The target is Elongation factor 1-beta, possibly just one domain of it, and the binder is a 64-residue minibinder.

Target sequence: MLFRTAKLLNCLLCSRVAMGEVALKYRLMPESPVIDTVAVAAAVPSTLPVDAQLGAHEAQPFAFGLIALEVLVIGPDRAGLVDEVEDGLASLEGIQSVELLEQSLL

Starting binder sequence: QNRIIRTVNNMAKILIKRAREIAEEKASGPEAEKLLAKLLKEALKIIIKIAYKMIEREIKRRNQ

Here is the predicted structure of the unmutated complex.
Amino acid sequence: MLFRTAKLLNCLLCSRVAMGEVALKYRLMPESPVIDTVAVAAAVPSTLPVDAQLGAHEAQPFAFGLIALEVLVIGPDRAGLVDEVEDGLASLEGIQSVELLEQSLL
Amino acid sequence: QNRIIRTVNNMAKILIKRAREIAEEKASGPEAEKLLAKLLKEALKIIIKIAYKMIEREIKRRNQ
């Protein structure tokens, strides 16, 4: 009984903090072909607003030997989210361009 | 619209830089200049497509 009550309380707290209303898909363009997109992906979570989280990422060949990193960010449907996420992603070392590709309500 | 301009400028910067690097690696003299011109035309097509898609998405977002 106590175990289930504590688990339910943890679910409610997690739901309140982690509840996402929008998915944002970004394309991150490295400044050169030699940038390690795996390392960039690992740095993404630390650049996001506290109410957003990295949902998925994938490296995609782009053009001229460049490899783009596509990232899916989950967060609340609130004013300023897109700009705050974009600014955080733009701060990543080795990333020259950040482009919002898609915005979807969940 | 400052976001669209910023993205287009950043993409242009890296694609032009890459075009120059490829042309210098693969050719020299007049042949490098010919290759560079070709690569810059391809880079321009990519940049225009990105700008168009960003504008299209912004129009759709504002109409919702």
């Amino acid at each position: 009984m106590l175990f289930r009550t504590a688990k339910l309380l943890n679910c409610l707290l997690c739901s309140r903090v982690a509840m996402g209303e929008v998915a944002l898909k970004y394309r991150l363009m490295p400044e050169s072909p030699v940038i390690d997109t795996v390392a960039v992906a690992a740095a993404v979570p630390s650049t996001l607003p506290v109410d957003a989280q990295l949902g998925a990422h994938e490296a995609q060949p782009f053009a001229f030997g460049l490899i783009a990193l596509e990232v899916l960010v989950i967060g609340p449907d609130r004013a300023g989210l897109v700009d705050e996420v974009e600014d955080g992603l733009a701060s990543l070392e080795g990333i020259q361009s950040v482009e919002l590709l898609e915005q979807s309500l969940l | 619209q400052n976001r669209i301009i910023r993205t287009v400028n950043n993409m242009a910067k890296i694609l032009i830089k890459r075009a120059r690097e490829i042309a210098e690696e693969k050719a020299s003299g007049p042949e490098a200049e010919k290759l560079l011109a070709k690569l810059l035309k391809e880079a321009l097509k990519i940049i225009i497509k990105i700008a168009y898609k960003m504008i299209e998405r912004e129009i759709k977002r504002r109409n919702q």

Structures and outcomes alike are computed here: every change in binding is a prediction, and none has been measured.

The first variant is Met11Phe. Met11 sits on the binder's helix 1 and packs against the target's Met29, Phe62 and Ser97. Were the binder to take on this mutation, the predicted result would be a large loss of binding. Phe11 still reaches the same three target residues, and the binder's Arg57 even picks up a hydrogen bond to the backbone of the target's Leu101, so the contacts don't explain the drop. Possibly the bulky, rigid ring fits less comfortably than methionine's flexible chain. The starting sequence remains the parent sequence, meaning the best design so far.

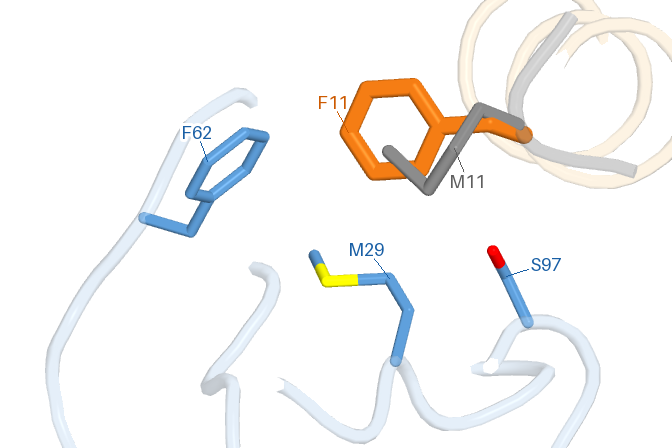
Close-up of Met11Phe, with the old side chain in gray, the new one in orange and the target's Met29, Phe62 and Ser97 in blue. Throughout, dashed lines are the polar contacts of just the one model drawn; some don't hold up in repeat predictions, and the text doesn't count them.

Next is Arg18Ser, also on helix 1. Arg18 lies across the target's Pro33, Phe64 and Leu66, and its side chain hydrogen-bonds to the backbone of Phe64. In the Arg18Ser variant, the predicted bond with the target is far weaker than in the parent sequence. Ser18 keeps only some packing on Phe64. Serine is probably too short to replace either the broad contact or the hydrogen bond. Arg18 stays.

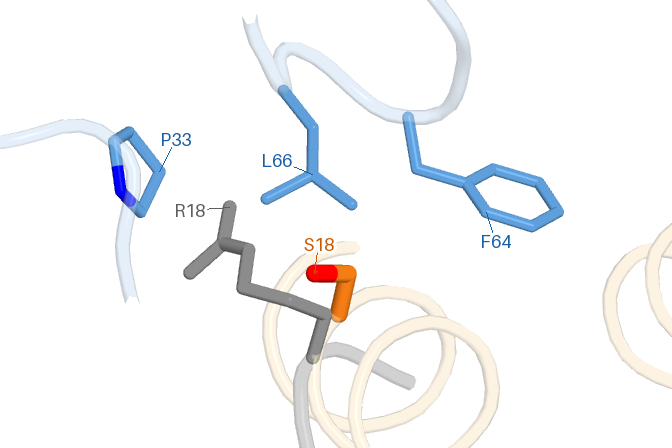
Close-up of Arg18Ser, with the target's Pro33, Phe64 and Leu66.

The following variant is Ile14Val, one helical turn before Arg18. Ile14 packs on the target's Glu31, Leu66 and Gln96. When the mutation is applied, predicted contact with the target should strengthen, by a plain margin. Val14 holds the same three residues, while the binder's Met11 loses its packing on Phe62. The contact list therefore doesn't account for the gain; a slightly smaller greasy side chain may simply fit this spot better. Val14 is carried forward, and the parent sequence is now the start plus Ile14Val.

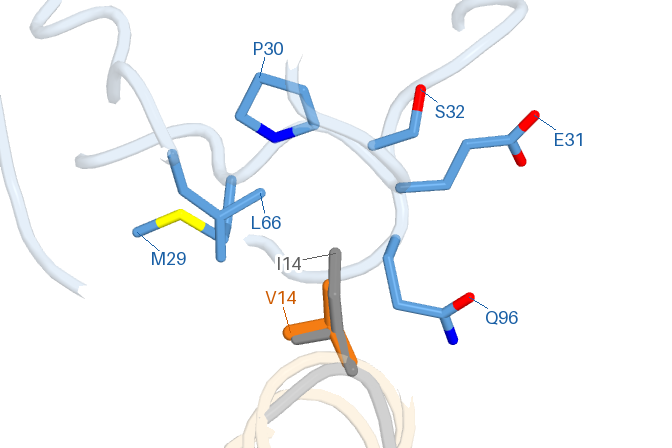
Close-up of Ile14Val, with the target's Met29, Pro30, Glu31, Ser32, Leu66 and Gln96.

Now a double: Leu15Ser with Ile50Ala. Leu15, on helix 1, packs on the target's Phe64. Ile50, on helix 2, only grazes the target's Phe62 and Glu99. With both mutations in place, binding to the target is predicted to be far weaker than for the parent sequence. The model doesn't settle on a trustworthy placement for this variant, so there are no new contacts to read. Both changes trim hydrophobic bulk, and serine also puts a polar group near an aromatic ring, which plausibly hurts, but the pair can't be separated here. The parent is unchanged.

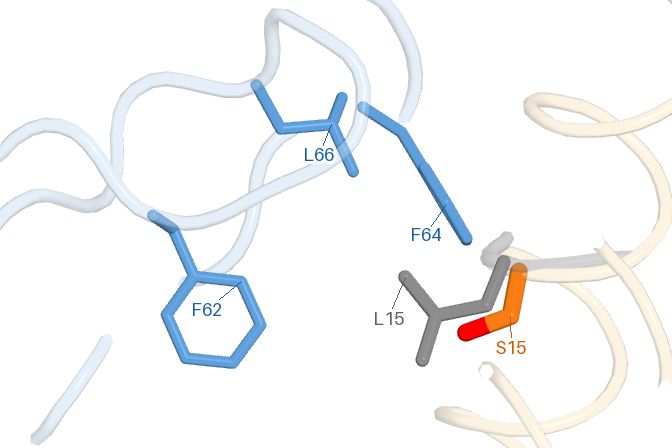
Close-up of Leu15Ser, the variant laid onto the earlier design's pose, with the target's Phe62, Phe64 and Leu66.

Another double follows: Val14Ile, which restores the original residue, with Leu15Asn. Val14 packs on the target's Glu31, Leu66 and Gln96, and Leu15 on its Phe64. Were the binder to take on both, the predicted result would be a large loss of binding. Again the pose is too uncertain to give contacts. Going back to isoleucine should cost something, given the earlier comparison, and a polar asparagine is an unlikely partner for a phenylalanine ring; how the loss divides between them is unknown. Val14 and Leu15 both stay.

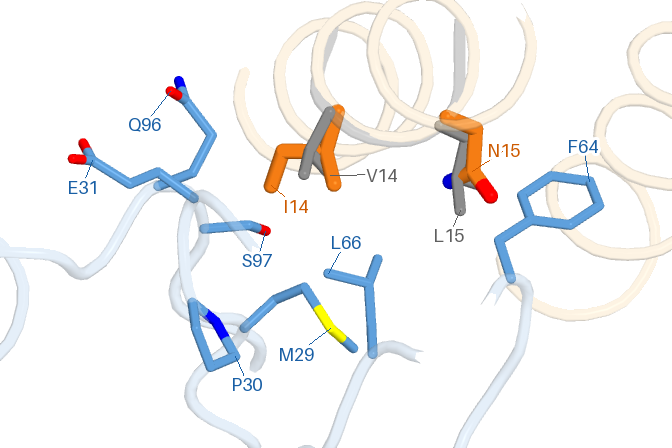
Close-up of Val14Ile and Leu15Asn, the variant laid onto the earlier design's pose, with the target's Met29, Pro30, Glu31, Phe64, Leu66, Gln96 and Ser97.

Then comes Lys17Gln with Glu42His. On helix 1, the Lys17 side chain hydrogen-bonds to the backbone of the target's Glu31. On helix 2, Glu42 packs on the target's Phe64. In this variant, the predicted bond with the target is weaker than in the parent sequence, a plain loss rather than a large one. His42 still packs on Phe64, but Gln17 has no lasting contact with the target. The missing hydrogen bond is the visible difference, perhaps because glutamine is shorter than lysine, though the histidine isn't cleared of blame. Neither mutation is kept.

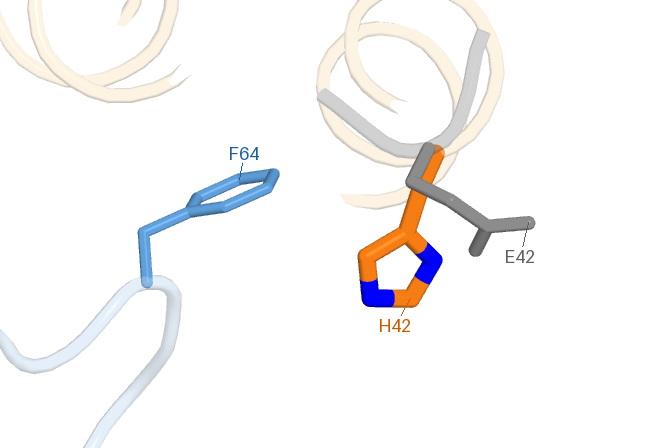
Close-up of Glu42His, with the target's Phe64.

Ala43Val is a single change on helix 2, where Ala43 packs on the target's Phe64. When it is applied, predicted contact with the target should persist essentially unchanged. Val43 stays on Phe64, and the binder's Met11 gains packing on Phe62 and Ser97, while its Glu42 comes away from Phe64. Those shifts may roughly cancel: valine adds a little hydrophobic bulk without adding a new partner of its own. With no clear advantage, Ala43 remains in the parent.

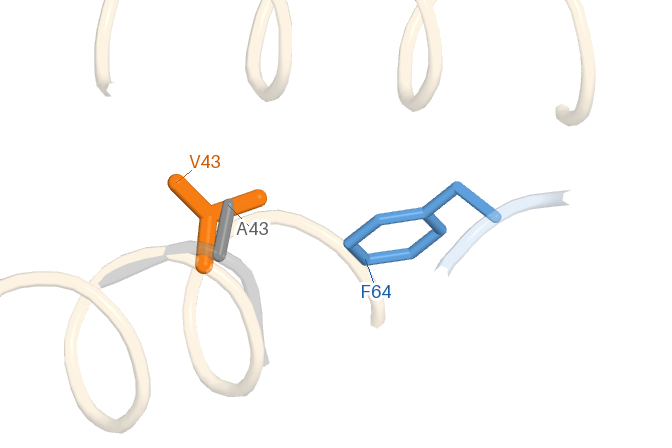
Close-up of Ala43Val, with the target's Phe64.

Back on helix 1, the next variant is Leu15Phe, on its own this time. Leu15 packs on the target's Phe64. With Leu15Phe in place, binding to the target is predicted to be weaker than for the parent sequence, by a plain margin. Yet Phe15 touches more, reaching the target's Phe62, Phe64 and Leu66. The binder's Met11 also gains Ser97 and its Met54 gains Glu99, while its Glu42 lets go of Phe64. Extra contact evidently doesn't guarantee a better prediction; the larger aromatic side chain may force its neighbors to adjust. Leu15 stays.

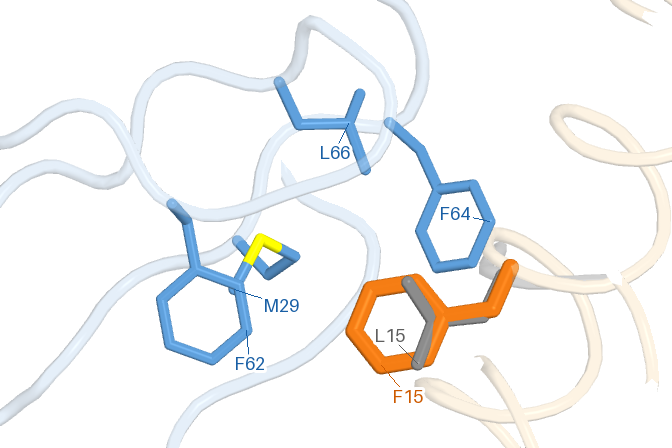
Close-up of Leu15Phe, with the target's Met29, Phe62, Phe64 and Leu66.

Another helix 1 pair is Val14Ala with Arg18Glu. Val14 covers the target's Glu31, Leu66 and Gln96. Arg18 packs on its Pro33, Phe64 and Leu66 and hydrogen-bonds to the Phe64 backbone. Were the binder to take on both, the predicted result would be a large loss of binding. No reliable pose comes out, so the new contacts are unknown. Alanine offers less hydrophobic surface, and glutamate reverses arginine's charge; either could contribute. The parent keeps Val14 and Arg18.

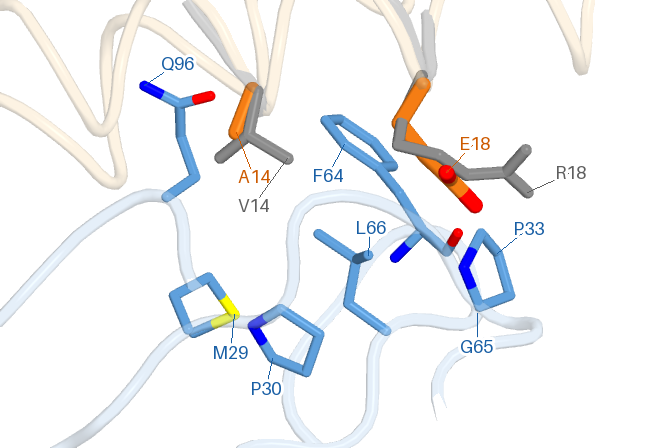
Close-up of Arg18Glu and Val14Ala, the variant laid onto the earlier design's pose, with the target's Met29, Pro30, Pro33, Phe64, Gly65, Leu66 and Gln96.

Arg6Lys with Arg18Asn changes two arginines on helix 1. Arg6 forms a salt bridge with the target's Glu86, and Arg18 makes the packing and backbone hydrogen bond just described. In this variant, the predicted bond with the target is far weaker than in the parent sequence. Lys6 finds no stable partner despite keeping its positive charge. Asn18 still packs on Pro33 and Leu66 but loses Phe64 altogether, and the binder's Glu42 leaves Phe64 too. The shorter asparagine probably can't cover what arginine covers, although the lost salt bridge may matter as well. Both arginines stay.

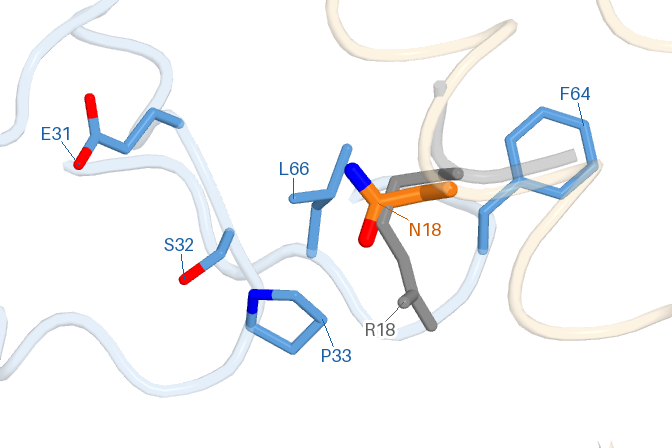
Close-up of Arg18Asn, with the target's Glu31, Ser32, Pro33, Phe64 and Leu66.

Ile50Leu is a subtle one on helix 2. Ile50 makes only slight contact with the target's Phe62 and Glu99. When the mutation is applied, predicted contact with the target should hold at about the same strength. Leu50 packs more firmly on Glu99, and the binder's Met11 regains Phe62. The swap keeps size and greasiness nearly constant, which fits a flat result. Ile50 remains in the parent.

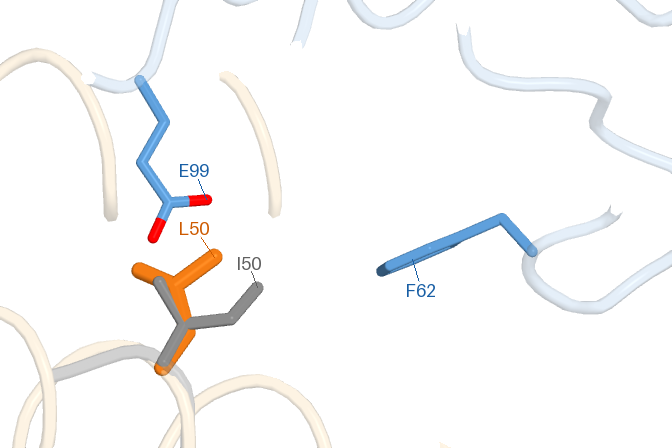
Close-up of Ile50Leu, with the target's Phe62 and Glu99.

Next, Arg3Ser is paired with Ile46Gln. Arg3, near the start of helix 1, forms salt bridges with the target's Asp83 and Glu86 and packs on Glu86. Ile46, on helix 2, packs on the target's Phe62. With both in place, binding to the target is predicted to be far weaker than for the parent sequence. Ser3 keeps a hydrogen bond to Glu86 but no salt bridge, Gln46 has only a passing touch on Phe62, and the binder's Glu42 loses Phe64. Lost charge pairing and lost hydrophobic contact are both reasonable suspects, and this variant can't rank them. The parent is unchanged.

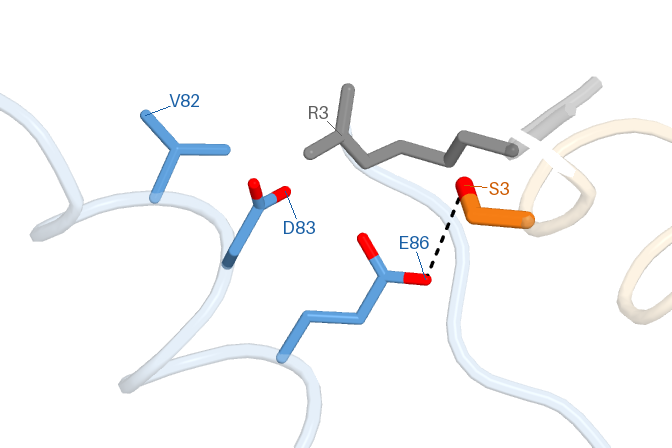
Close-up of Arg3Ser, with the target's Val82, Asp83 and Glu86.

Arg18Lys tests that arginine alone again. Arg18 packs on the target's Pro33, Phe64 and Leu66, with its hydrogen bond to the Phe64 backbone. Were the binder to take on Arg18Lys, the predicted result would be a large loss of binding. The pose is too unsure to list contacts. Since lysine keeps the positive charge, charge alone doesn't seem to be enough; arginine's broad, flat end group is what lysine lacks. Arg18 stays.

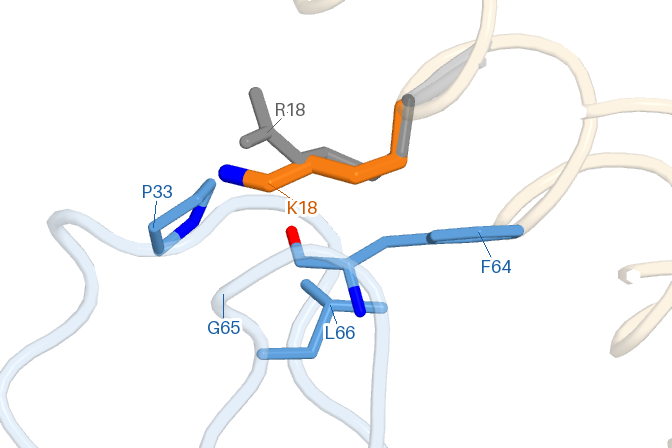
Close-up of Arg18Lys, the variant laid onto the earlier design's pose, with the target's Pro33, Phe64, Gly65 and Leu66.

Arg18Met comes with Arg57His. Arg18 makes the contacts above. Arg57, on helix 2, forms a salt bridge with the target's Glu99, hydrogen-bonds to the backbone of Leu100 and Leu101, and packs on Leu101. In this variant, the predicted bond with the target is far weaker than in the parent sequence. There is no dependable pose to inspect. Methionine is long and greasy but can't make arginine's side-chain hydrogen bond, which may be part of the problem; the histidine's share is unknown. Both arginines remain.

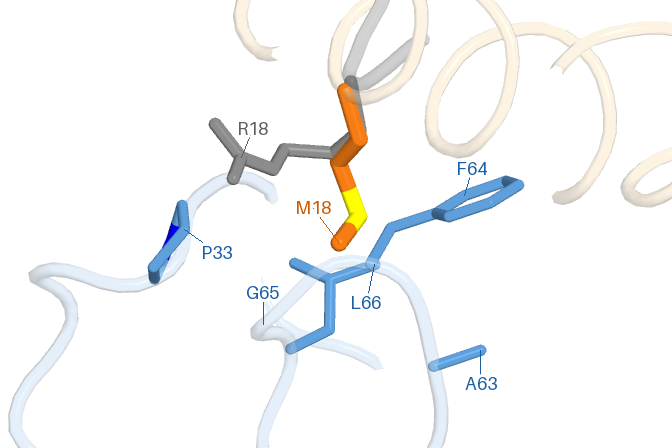
Close-up of Arg18Met, the variant laid onto the earlier design's pose, with the target's Pro33, Ala63, Phe64, Gly65 and Leu66.

Leu39Met sits on helix 2, where Leu39 makes marginal contact with the target's Phe64. When it is applied, predicted contact with the target should persist, with no real change in strength. Met39 packs more fully on Phe64, but that brings no clear benefit. Both side chains are hydrophobic and similar in size, so near-equivalence is unsurprising. The parent keeps Leu39.

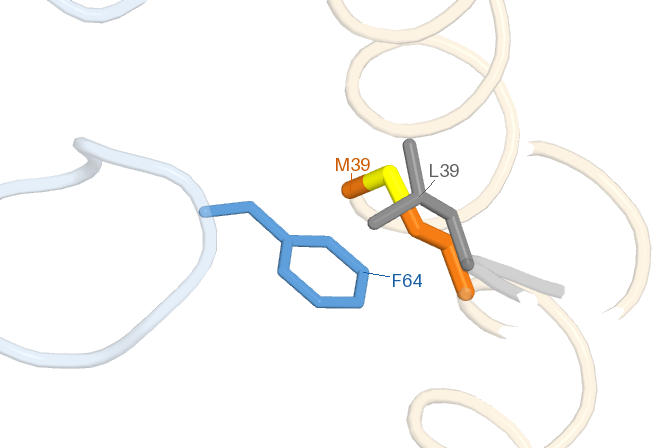
Close-up of Leu39Met, with the target's Phe64.

Glu42Asn with Arg57Leu changes two helix 2 residues. Glu42 packs on the target's Phe64. Arg57 has its salt bridge with Glu99, its hydrogen bonds to the backbone of Leu100 and Leu101, and its packing on Leu101. With both in place, binding to the target is predicted to be stronger than for the parent sequence, by a plain margin. Asn42 now hardly meets Phe64, while Leu57 packs on Leu100, Leu101 and Glu102. Elsewhere, the binder's Arg6 adds a salt bridge with Asp87, Thr7 gains a hydrogen bond from its backbone to Ser97, and Met11 packs on Ser97. Leucine's greasy side chain plausibly suits the two target leucines, but the pair shares the credit. Both mutations join Ile14Val in the new parent sequence.

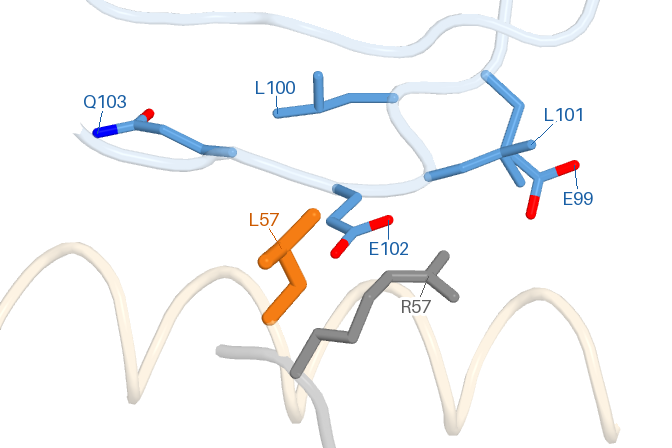
Close-up of Arg57Leu, with the target's Glu99, Leu100, Leu101, Glu102 and Gln103.

The next variant is Arg6Ala with Ile46Thr. Arg6 now forms salt bridges with the target's Glu86 and Asp87, and Ile46 packs on its Phe62. Were the binder to take on both, the predicted result would be a large loss of binding. No confident placement emerges. Alanine removes the charge that pairs with two acidic residues, and threonine is smaller and more polar than isoleucine, so either or both could be responsible. Neither is kept.

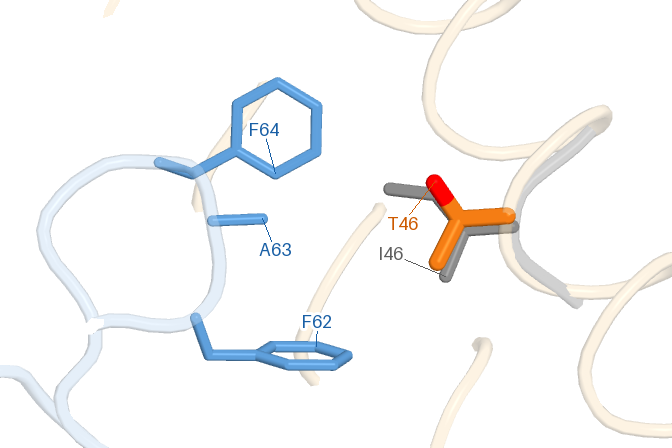
Close-up of Ile46Thr, with the target's Phe62, Ala63 and Phe64.

That was the last variant, so the best design overall is the start plus Ile14Val, Glu42Asn and Arg57Leu, with predicted binding far stronger than the starting design's.

Final binder sequence: QNRIIRTVNNMAKVLIKRAREIAEEKASGPEAEKLLAKLLKNALKIIIKIAYKMIELEIKRRNQ

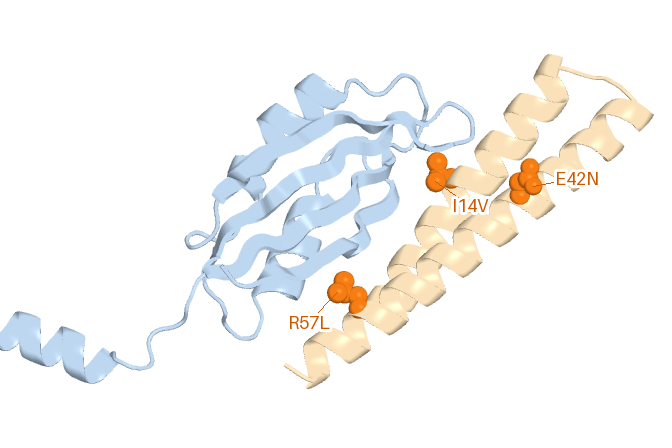
The whole final complex, with the target in pale blue, the binder in pale orange and the side chains that differ from the start shown as orange spheres.

So what does this target want from a binder? The clearest answer is arginine at position 18. Serine and lysine each fail badly there alone, and asparagine, glutamate and methionine fail in combinations. The predictions favor a side chain that can both cover the target's Pro33, Phe64 and Leu66 and hydrogen-bond to the Phe64 backbone.

Around it, the target's Phe62, Phe64 and Leu66 call for hydrophobic side chains of the right size. Leucine is the best residue tried at 15: phenylalanine alone is worse, and the polar swaps appear only in losing pairs. Valine beats isoleucine at 14, and methionine beats phenylalanine at 11, so avoid assuming that bigger is better. Isoleucine at 46 looks worth keeping, though glutamine and threonine were only tried alongside lost arginines. Positions 39, 43 and 50 tolerate modest hydrophobic swaps, with little to gain.

At the acidic patch of Asp83, Glu86 and Asp87, the predictions favor keeping arginine at 3 and 6. Every replacement there came with a second change, so that advice is provisional, as is keeping Lys17 for its hydrogen bond to the Glu31 backbone. Near Leu100 and Leu101, leucine at 57 looks promising even though it gives up a salt bridge, but it was only tested together with Asn42. Thr7, Asn10, Ile22, Met54 and Arg61 also touch the target in the final model, but none of them was varied, so their importance remains open.